A tryptophan on a surface loop, one of three in the site, offered the binder a broad aromatic face on the target, a bacterial DUF7689 domain-containing protein. The binder was a helical miniprotein of 77 residues. All structures and outcomes here were computed, with changes in binding reflecting how a model rated each variant's interface, and nothing was measured.

Target sequence: MPARLESLFSNLKQANYKITSEESRWYNCTAFAAGETHRWWWPIGAYWPEQAPRHETIESFILAFRALGYAPCDDGALEVGYEKVAIYADESGVPTHMARQLPSGMWTSKCGSLQDIEHETSEALAGFGPSAYGVVVRFLKRSMQK

Starting binder: SEIYRIIRDFYQEMIVALREGEEAQKAVIRKFIRRMKEQGVSSEEIMEELQRIFRGGLDYPLSEEDLEWIREELRRQ

A model of the two together, with the target as the first chain:
């Protein structure tokens, strides 16, 4: 299992991530970034907030997560009192993945129908190639609740 | 548009098929390829669309074996 994740994601090394769940097909990366594990979130063919258009675009993702209190920010650095998510896109600018920042400054995300993982940096899942998520193109942040 | 509907149907069907198994998944992919080809979309463009969809909304990174199967299916149709 760890070898399969590392074969799919070129920046992923055993030293920079940890598996934190069982495999699941009940939710995807976007749902997980939104804090949900009971349904899929996607602009086309799944749940999507009403305020965001059903387009596979970065702007639609920004609008969707605005419903959760997120607003764009400059980077993924840990800011006391804030939590962040990252949006990945391929070379054509199409959204591919999302990750959520933990209070420790580590990141967590759902990797396909595989497991949830914790990873040291948002760049751990970045890369190009058929299985890679592309690059992080946006960070969003909101005030921590509590 | 008809391409939008083909993609929407593919997302809906694959979300279910991912829980059912490999034969269901292959059937959905074959149907998608056929419908896209009927719209005049090239094999190269269909492969690009499949990779984007699986990498993103389906949250299913394709292995090299998966990609090879898709390439062969594109050649058959």
């Amino acid at each position: 299992m760890p070898a399969r994740l590392e074969s799919l994601f070129s920046n992923l090394k055993q030293a920079n991530y940890k598996i934190t769940s069982e495999e699941s097909r009940w939710y995807n990366c976007t749902a997980f970034a939104a804090g949900e594990t009971h349904r899929w979130w996607w602009p086309i063919g799944a749940y999507w907030p009403e305020q965001a258009p059903r387009h596979e675009t970065i702007e639609s993702f920004i609008l969707a997560f605005r419903a959760l209190g997120y607003a764009p920010c400059d980077d993924g650095a840990l800011e006391v009192g804030y939590e962040k998510v990252a949006i990945y896109a391929d070379e054509s600018g199409v959204p591919t993945h999302m990750a959520r920042q933990l209070p420790s400054g580590m990141w967590t995300s759902k990797c396909g129908s595989l497991q949830d993982i914790e990873h040291e940096t948002s760049e751990a899942l970045a890369g190009f190639g058929p299985s890679a998520y592309g690059v992080v193109v946006r960070f969003l942040k909101r005030s921590m609740q509590k | 548009s008809e391409i939008y509907r083909i993609i929407r149907d593919f997302y809906q069907e694959m979300i279910v098929a991912l829980r059912e198994g490999e034969e269901a998944q292959k059937a959905v992919i074959r149907k998608f390829i056929r419908r896209m080809k009927e719209q005049g979309v090239s094999s190269e463009e269909i492969m690009e669309e499949l990779q984007r969809i699986f990498r993103g909304g389906l949250d299913y990174p394709l292995s090299e074996e998966d990609l090879e199967w898709i390439r062969e299916e594109l050649r058959r149709q």

At the start, the binder's helix 1 lay along the target's W40, W42 and I44, while helix 3 and the following loop reached the target's G112, S113 and Y133. Each round mutated the working design, the best so far, and was compared with it.

The first round made L18D in helix 1, where the leucine had rested against the target's R25 and W40 and hydrogen-bonded to R25 through its backbone. The mutation was computed to be unfavorable. Aspartate formed a salt bridge with R25 but lost W40, suggesting that an exposed charge pair was a poor trade for nonpolar contact.

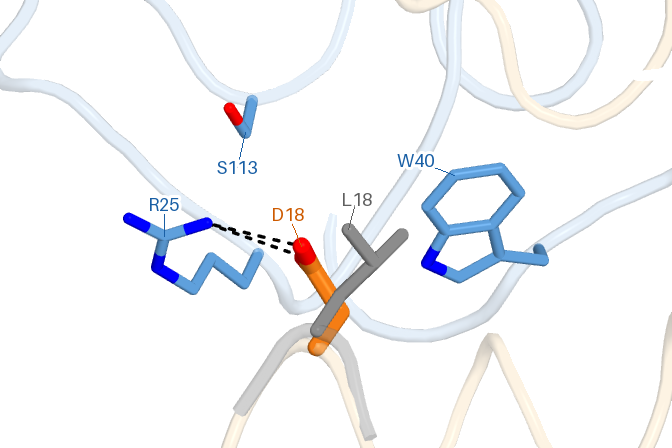
L18D near the target's R25 and W40, with the old side chain gray, the new one orange and target residues blue. The close-ups each come from a single predicted structure, whose polar contacts are dashed; the text goes by what most predictions agree on, which may be fewer bonds.

Round 2 paired R19K with L67F. The binder's R19 had touched the target's R25 and W26 and hydrogen-bonded to the R25 backbone, while L67 in helix 4 had no steady contact. The prediction was essentially unchanged. Lysine kept both neighbors without the hydrogen bond, which therefore seemed dispensable, and F67 stayed off the interface.

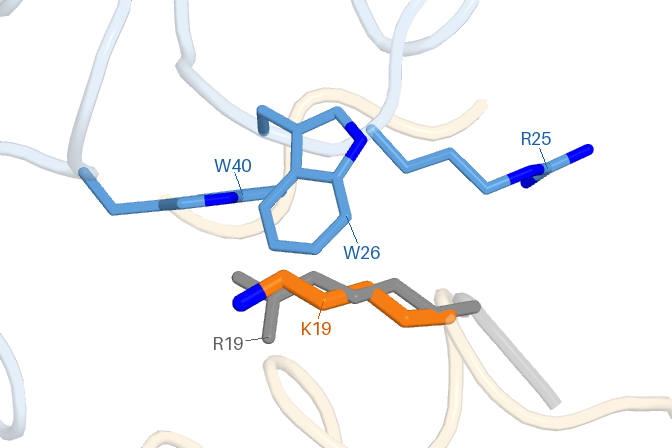
R19K beside the target's R25, W26 and W40.

Round 3 combined I15F in helix 1 with L58K in helix 3. The isoleucine had sat against the target's W40, and the leucine had grazed it. This variant was expected to be a far weaker binder. The model could not place it reliably, so added bulk and added charge near W40 both remained suspects.

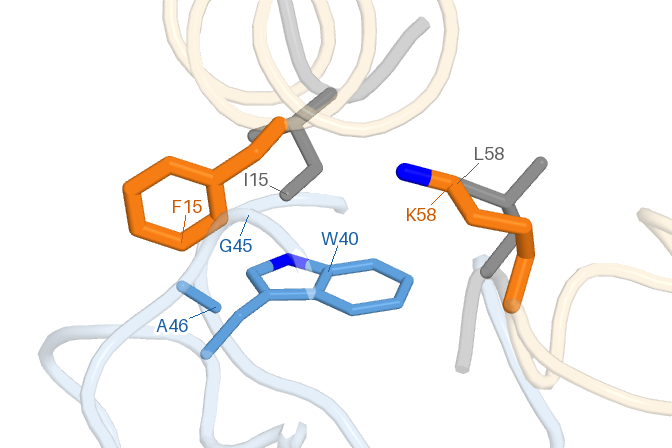
I15F and L58K with the target's W40, G45 and A46.

In round 4 came E48R, at a helix 3 position without steady target contact, and S63D, at a loop serine that had brushed the target's L8. The pair came out ahead in the prediction and entered the working design. D63 formed a salt bridge with the target's R4, while R48 found no lasting partner. The bridge was a plausible cause, though neither mutation was tested alone.

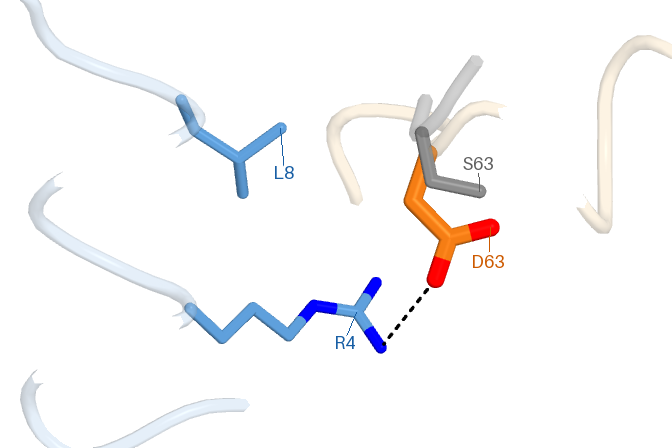
S63D near the target's R4 and L8.

Round 5 tried I15Y, again at the W40 contact, with R55N. The binder's R55 had paired with the target's D90, touched T96, S131 and Y133, and hydrogen-bonded to the A132 backbone. The result was inferior by the score. Y15 added the target's G45, A46 and a hydrogen bond to the I44 backbone, while N55 bonded only to the P130 and A132 backbones. Either tyrosine's bulk or the loss of arginine's reach and charge may have outweighed the gains.

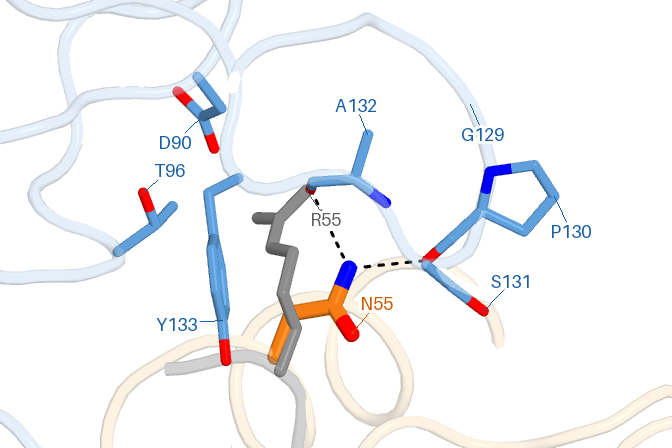
R55N among the target's D90, T96, P130, A132 and Y133.

Round 6 introduced Q12R and Y60E, whose original residues had leaned on the target's G45 and S113, respectively. The variant scored about level with the working design. R12 still met G45, and E60 added hydrogen bonds to S113. Both positions appeared able to take a charge without profiting from it.

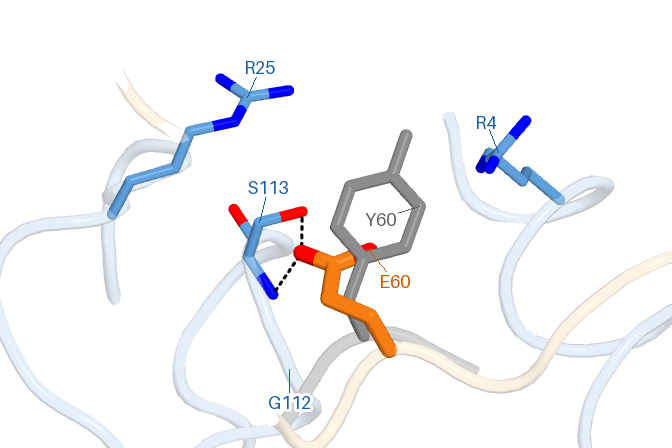
Y60E beside the target's G112 and S113.

Round 7 joined R19I to L58F. The arginine had contacted the target's W26 and the R25 backbone, and the leucine had skimmed W40. The combination was computed to be strongly unfavorable. I19 kept only W26, while F58 pressed more fully on W40. Since lysine had done without the hydrogen bond, a shorter side chain at 19 or crowding at 58 seemed likelier causes.

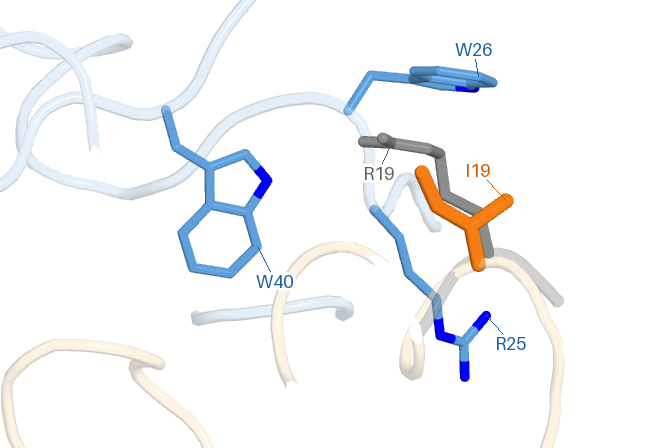
R19I near the target's R25, W26 and W40.

L58V alone, in round 8, shortened the leucine at the edge of the target's W40. Predicted binding hardly moved. Valine made the same glancing contact, suggesting that a smaller nonpolar residue sufficed.

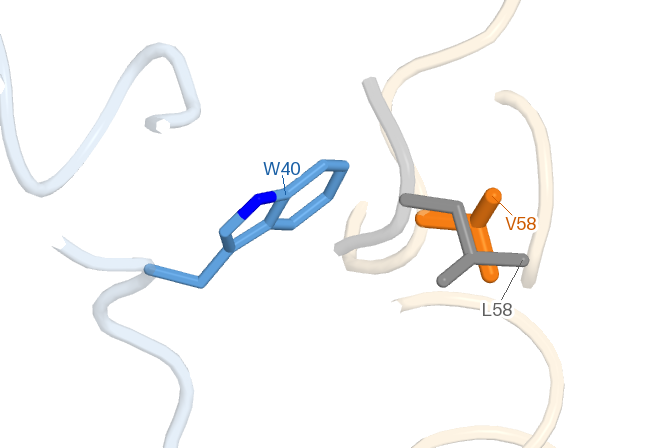
L58V next to the target's W40.

Round 9 made P61Y in the binder's loop, where proline had touched the target's S131 and hydrogen-bonded to R4 through its backbone. The variant was superior by the score and became the working design. Tyrosine lay against the target's L8, P130 and S131, and the binder's D59 gained contact with Y133. The ring probably covered nonpolar surface well enough to offset several losses, including the salt bridge from the binder's R55 to D90.

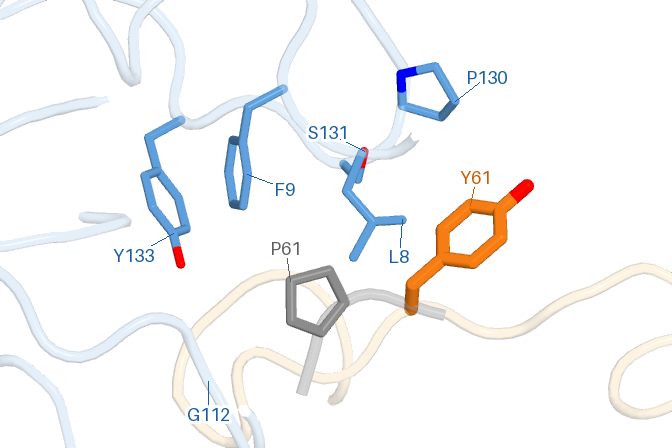
P61Y among the target's L8, P130, S131 and Y133.

In round 10, Y4F removed the hydroxyl from a helix 1 tyrosine resting on the target's I44. The mutation was computed to be neutral. Phenylalanine preserved the contact, so the ring apparently did the work.

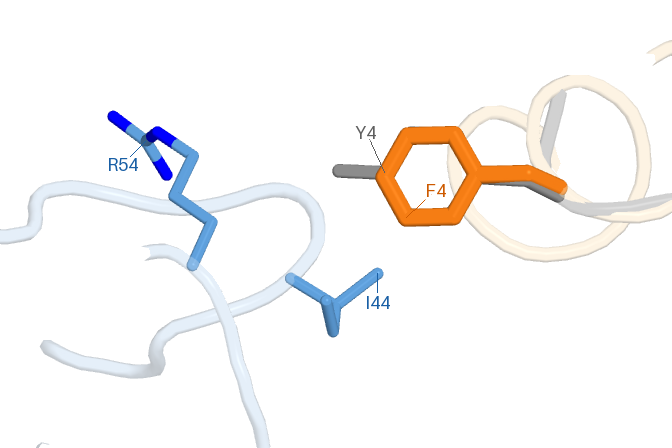
Y4F with the target's I44 and R54.

Round 11 combined G56E and D59H. The glycine had lightly touched the target's W42 and T96, while the aspartate had nestled against G112 and Y133, hydrogen-bonding to the former's backbone and to the latter. The pair fell far behind in the prediction. E56 of the binder reached the target's V94 but sat near the like-charged D90, and H59 shifted to C29, W42 and the T96 backbone. Repulsion and the lost aspartate bonds could both have contributed.

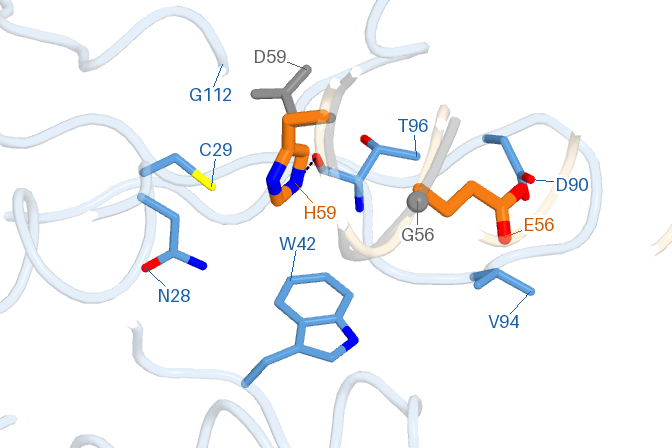
G56E and D59H among the target's C29, W42, D90, V94, T96 and G112.

Round 12 returned to I15F at the W40 contact, now with R52I, replacing a helix 3 arginine that had formed a salt bridge with the target's E56. A much weaker binder was expected. F15 spread over the target's W40, G45 and A46, while I52 made no steady contact. The broken bridge or an oversized ring could have been responsible.

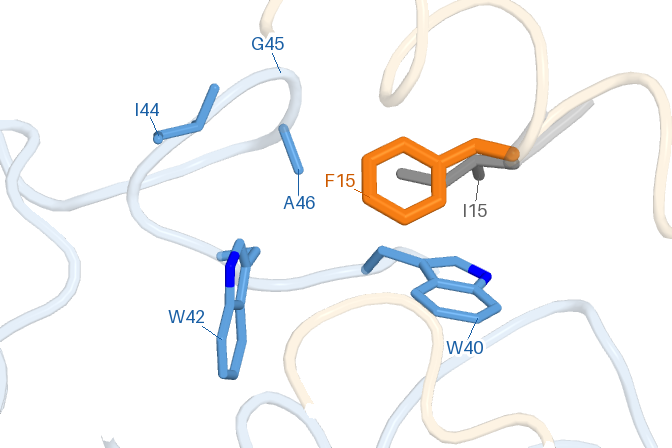
I15F beside the target's W40, G45 and A46.

R8E, in round 13, reversed a helix 1 charge that had only skirted the target's I44 and G45. The score stayed about the same. Glutamate settled against I44, and charge seemed to matter little beside these uncharged residues.

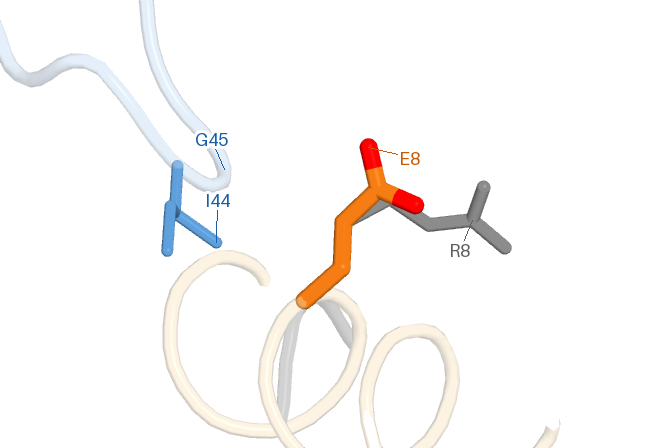
R8E near the target's I44 and G45.

Round 14 put I15Y together with R19N, altering the binder's contacts with W40 and with R25 and W26, respectively. The variant was markedly inferior by the score. Y15 again reached the target's G45, A46 and I44 backbone, but N19 lost W26 and scarcely met R25, and the binder's L18 left W40. A bulky ring and a shortened neighbor may together have unseated this end of helix 1.

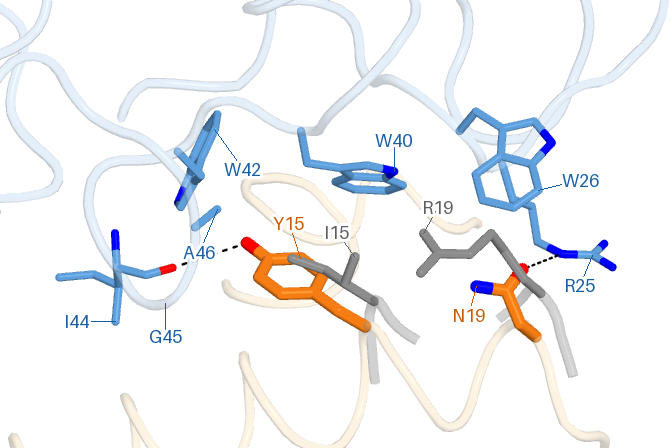
I15Y and R19N with the target's R25, W26, W40, I44, G45 and A46.

Round 15 made Y11W and G57V. The helix 1 tyrosine had hydrogen-bonded to the target's W42 and E56 and lain against W42 and I44, while the helix 3 glycine had sat just within reach of N28, W40 and W42. The pair was computed to be highly unfavorable. No trustworthy binding arrangement emerged. Both mutations added bulk near W42, where there may have been little room.

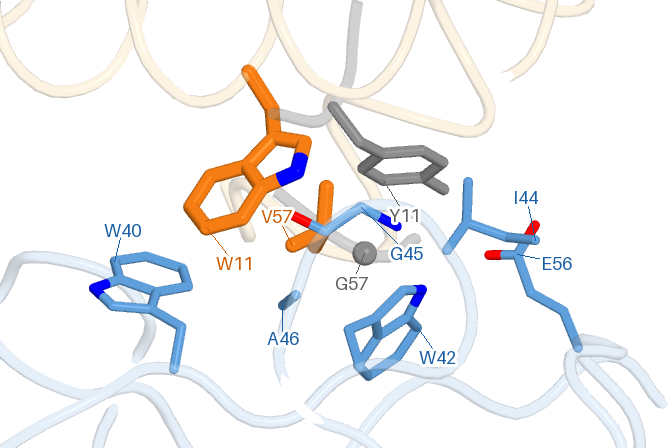
Y11W and G57V near the target's W40, W42, I44 and E56.

Round 16 retried G57V, at that same close approach, alongside Y61E, replacing the ring that had covered the target's L8, P130 and S131. This came out well behind in the prediction. V57 met W42, and E61 retained only L8. Losing the ring's coverage fitted round 9, although valine may have shared the blame.

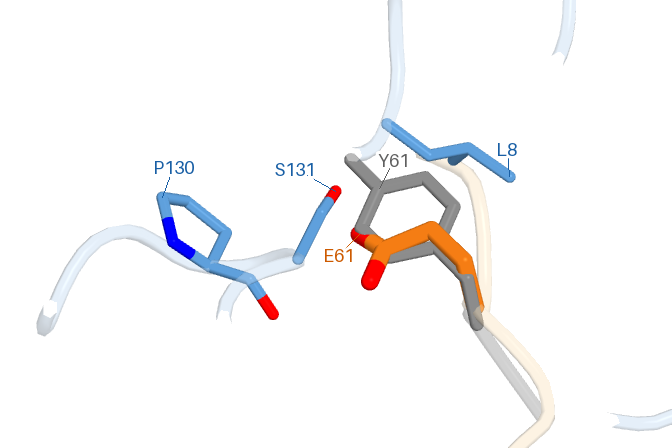
Y61E with the target's L8, P130 and S131.

Round 17 coupled Y4K, at the contact with the target's I44, to L58Q, at the fringe of W40. The variant was expected to bind far more weakly. K4 lost steady contact, while Q58 still grazed W40. The missing ring was one possible cause, and a polar residue at 58 might also have disturbed the binder's own packing.

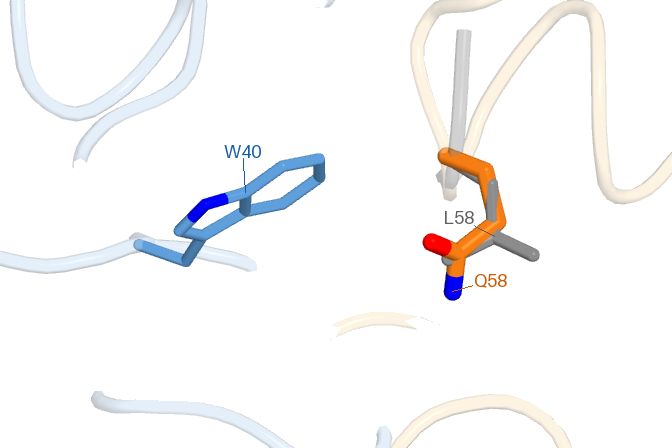
L58Q beside the target's W40.

Round 18 tested D59S alone, removing the carboxylate from the residue hydrogen-bonded to the target's Y133 and G112 backbone. The mutation was unfavorable in the computation. Serine made only faint contacts with C29, T96, G112, S113 and Y133, and was probably too short to replace aspartate's bonds.

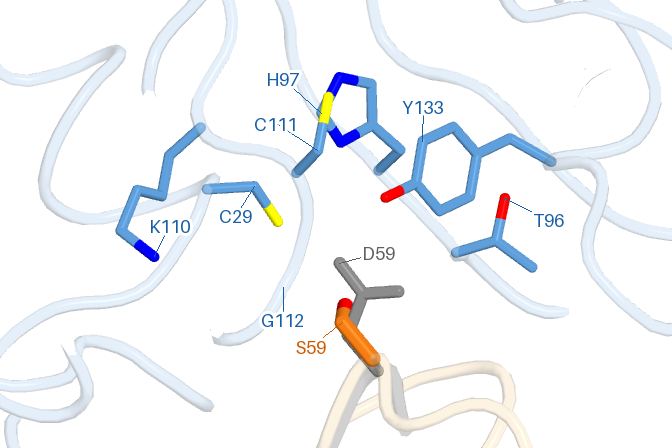
D59S among the target's C29, T96, G112 and Y133.

In round 19, R8A trimmed the arginine that had brushed the target's I44 and G45. The prediction was a near tie. Alanine touched both just as lightly, agreeing with R8E that this side chain contributed little.

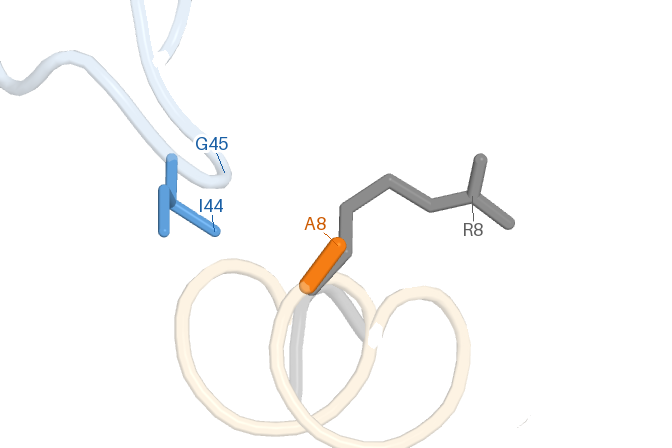
R8A near the target's I44 and G45.

The best design overall came from round 9 and carried E48R, P61Y and S63D. It was far superior to the start by the score, with a confidently predicted interface, although the salt bridge from D63 was not among its final contacts.

Final binder: SEIYRIIRDFYQEMIVALREGEEAQKAVIRKFIRRMKEQGVSSEEIMRELQRIFRGGLDYYLDEEDLEWIREELRRQ

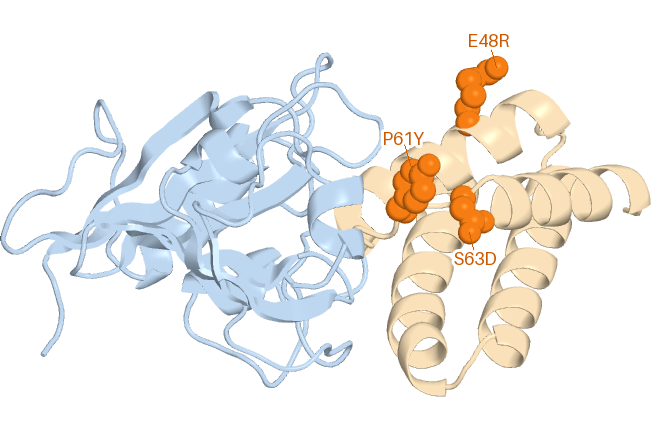
The final complex, with the target pale blue, the binder pale orange and side chains that differ from the start as orange spheres.

The clearest preferences in the predictions, each isolated by a single mutation, were for leucine over aspartate at binder position 18 against the target's W40, aspartate over serine at 59 to bond with G112 and Y133, and tyrosine over proline at 61 to cover L8, P130 and S131. An aromatic ring at 4, with or without its hydroxyl, suited the target's I44.

More tentatively, because the evidence came from paired mutations, the predictions favored keeping the binder's Y11 against W42, I44 and E56, the compact I15 on W40, a long basic residue at 19 beside R25 and W26, and R52 opposite the target's E56. They also favored glycine at 56 and 57 and leucine or valine at 58, whereas positions 8, 12 and 60 tolerated change. The things to avoid appeared to be extra bulk around the target's W40 and W42, an acid near its D90, and trading nonpolar coverage for charge.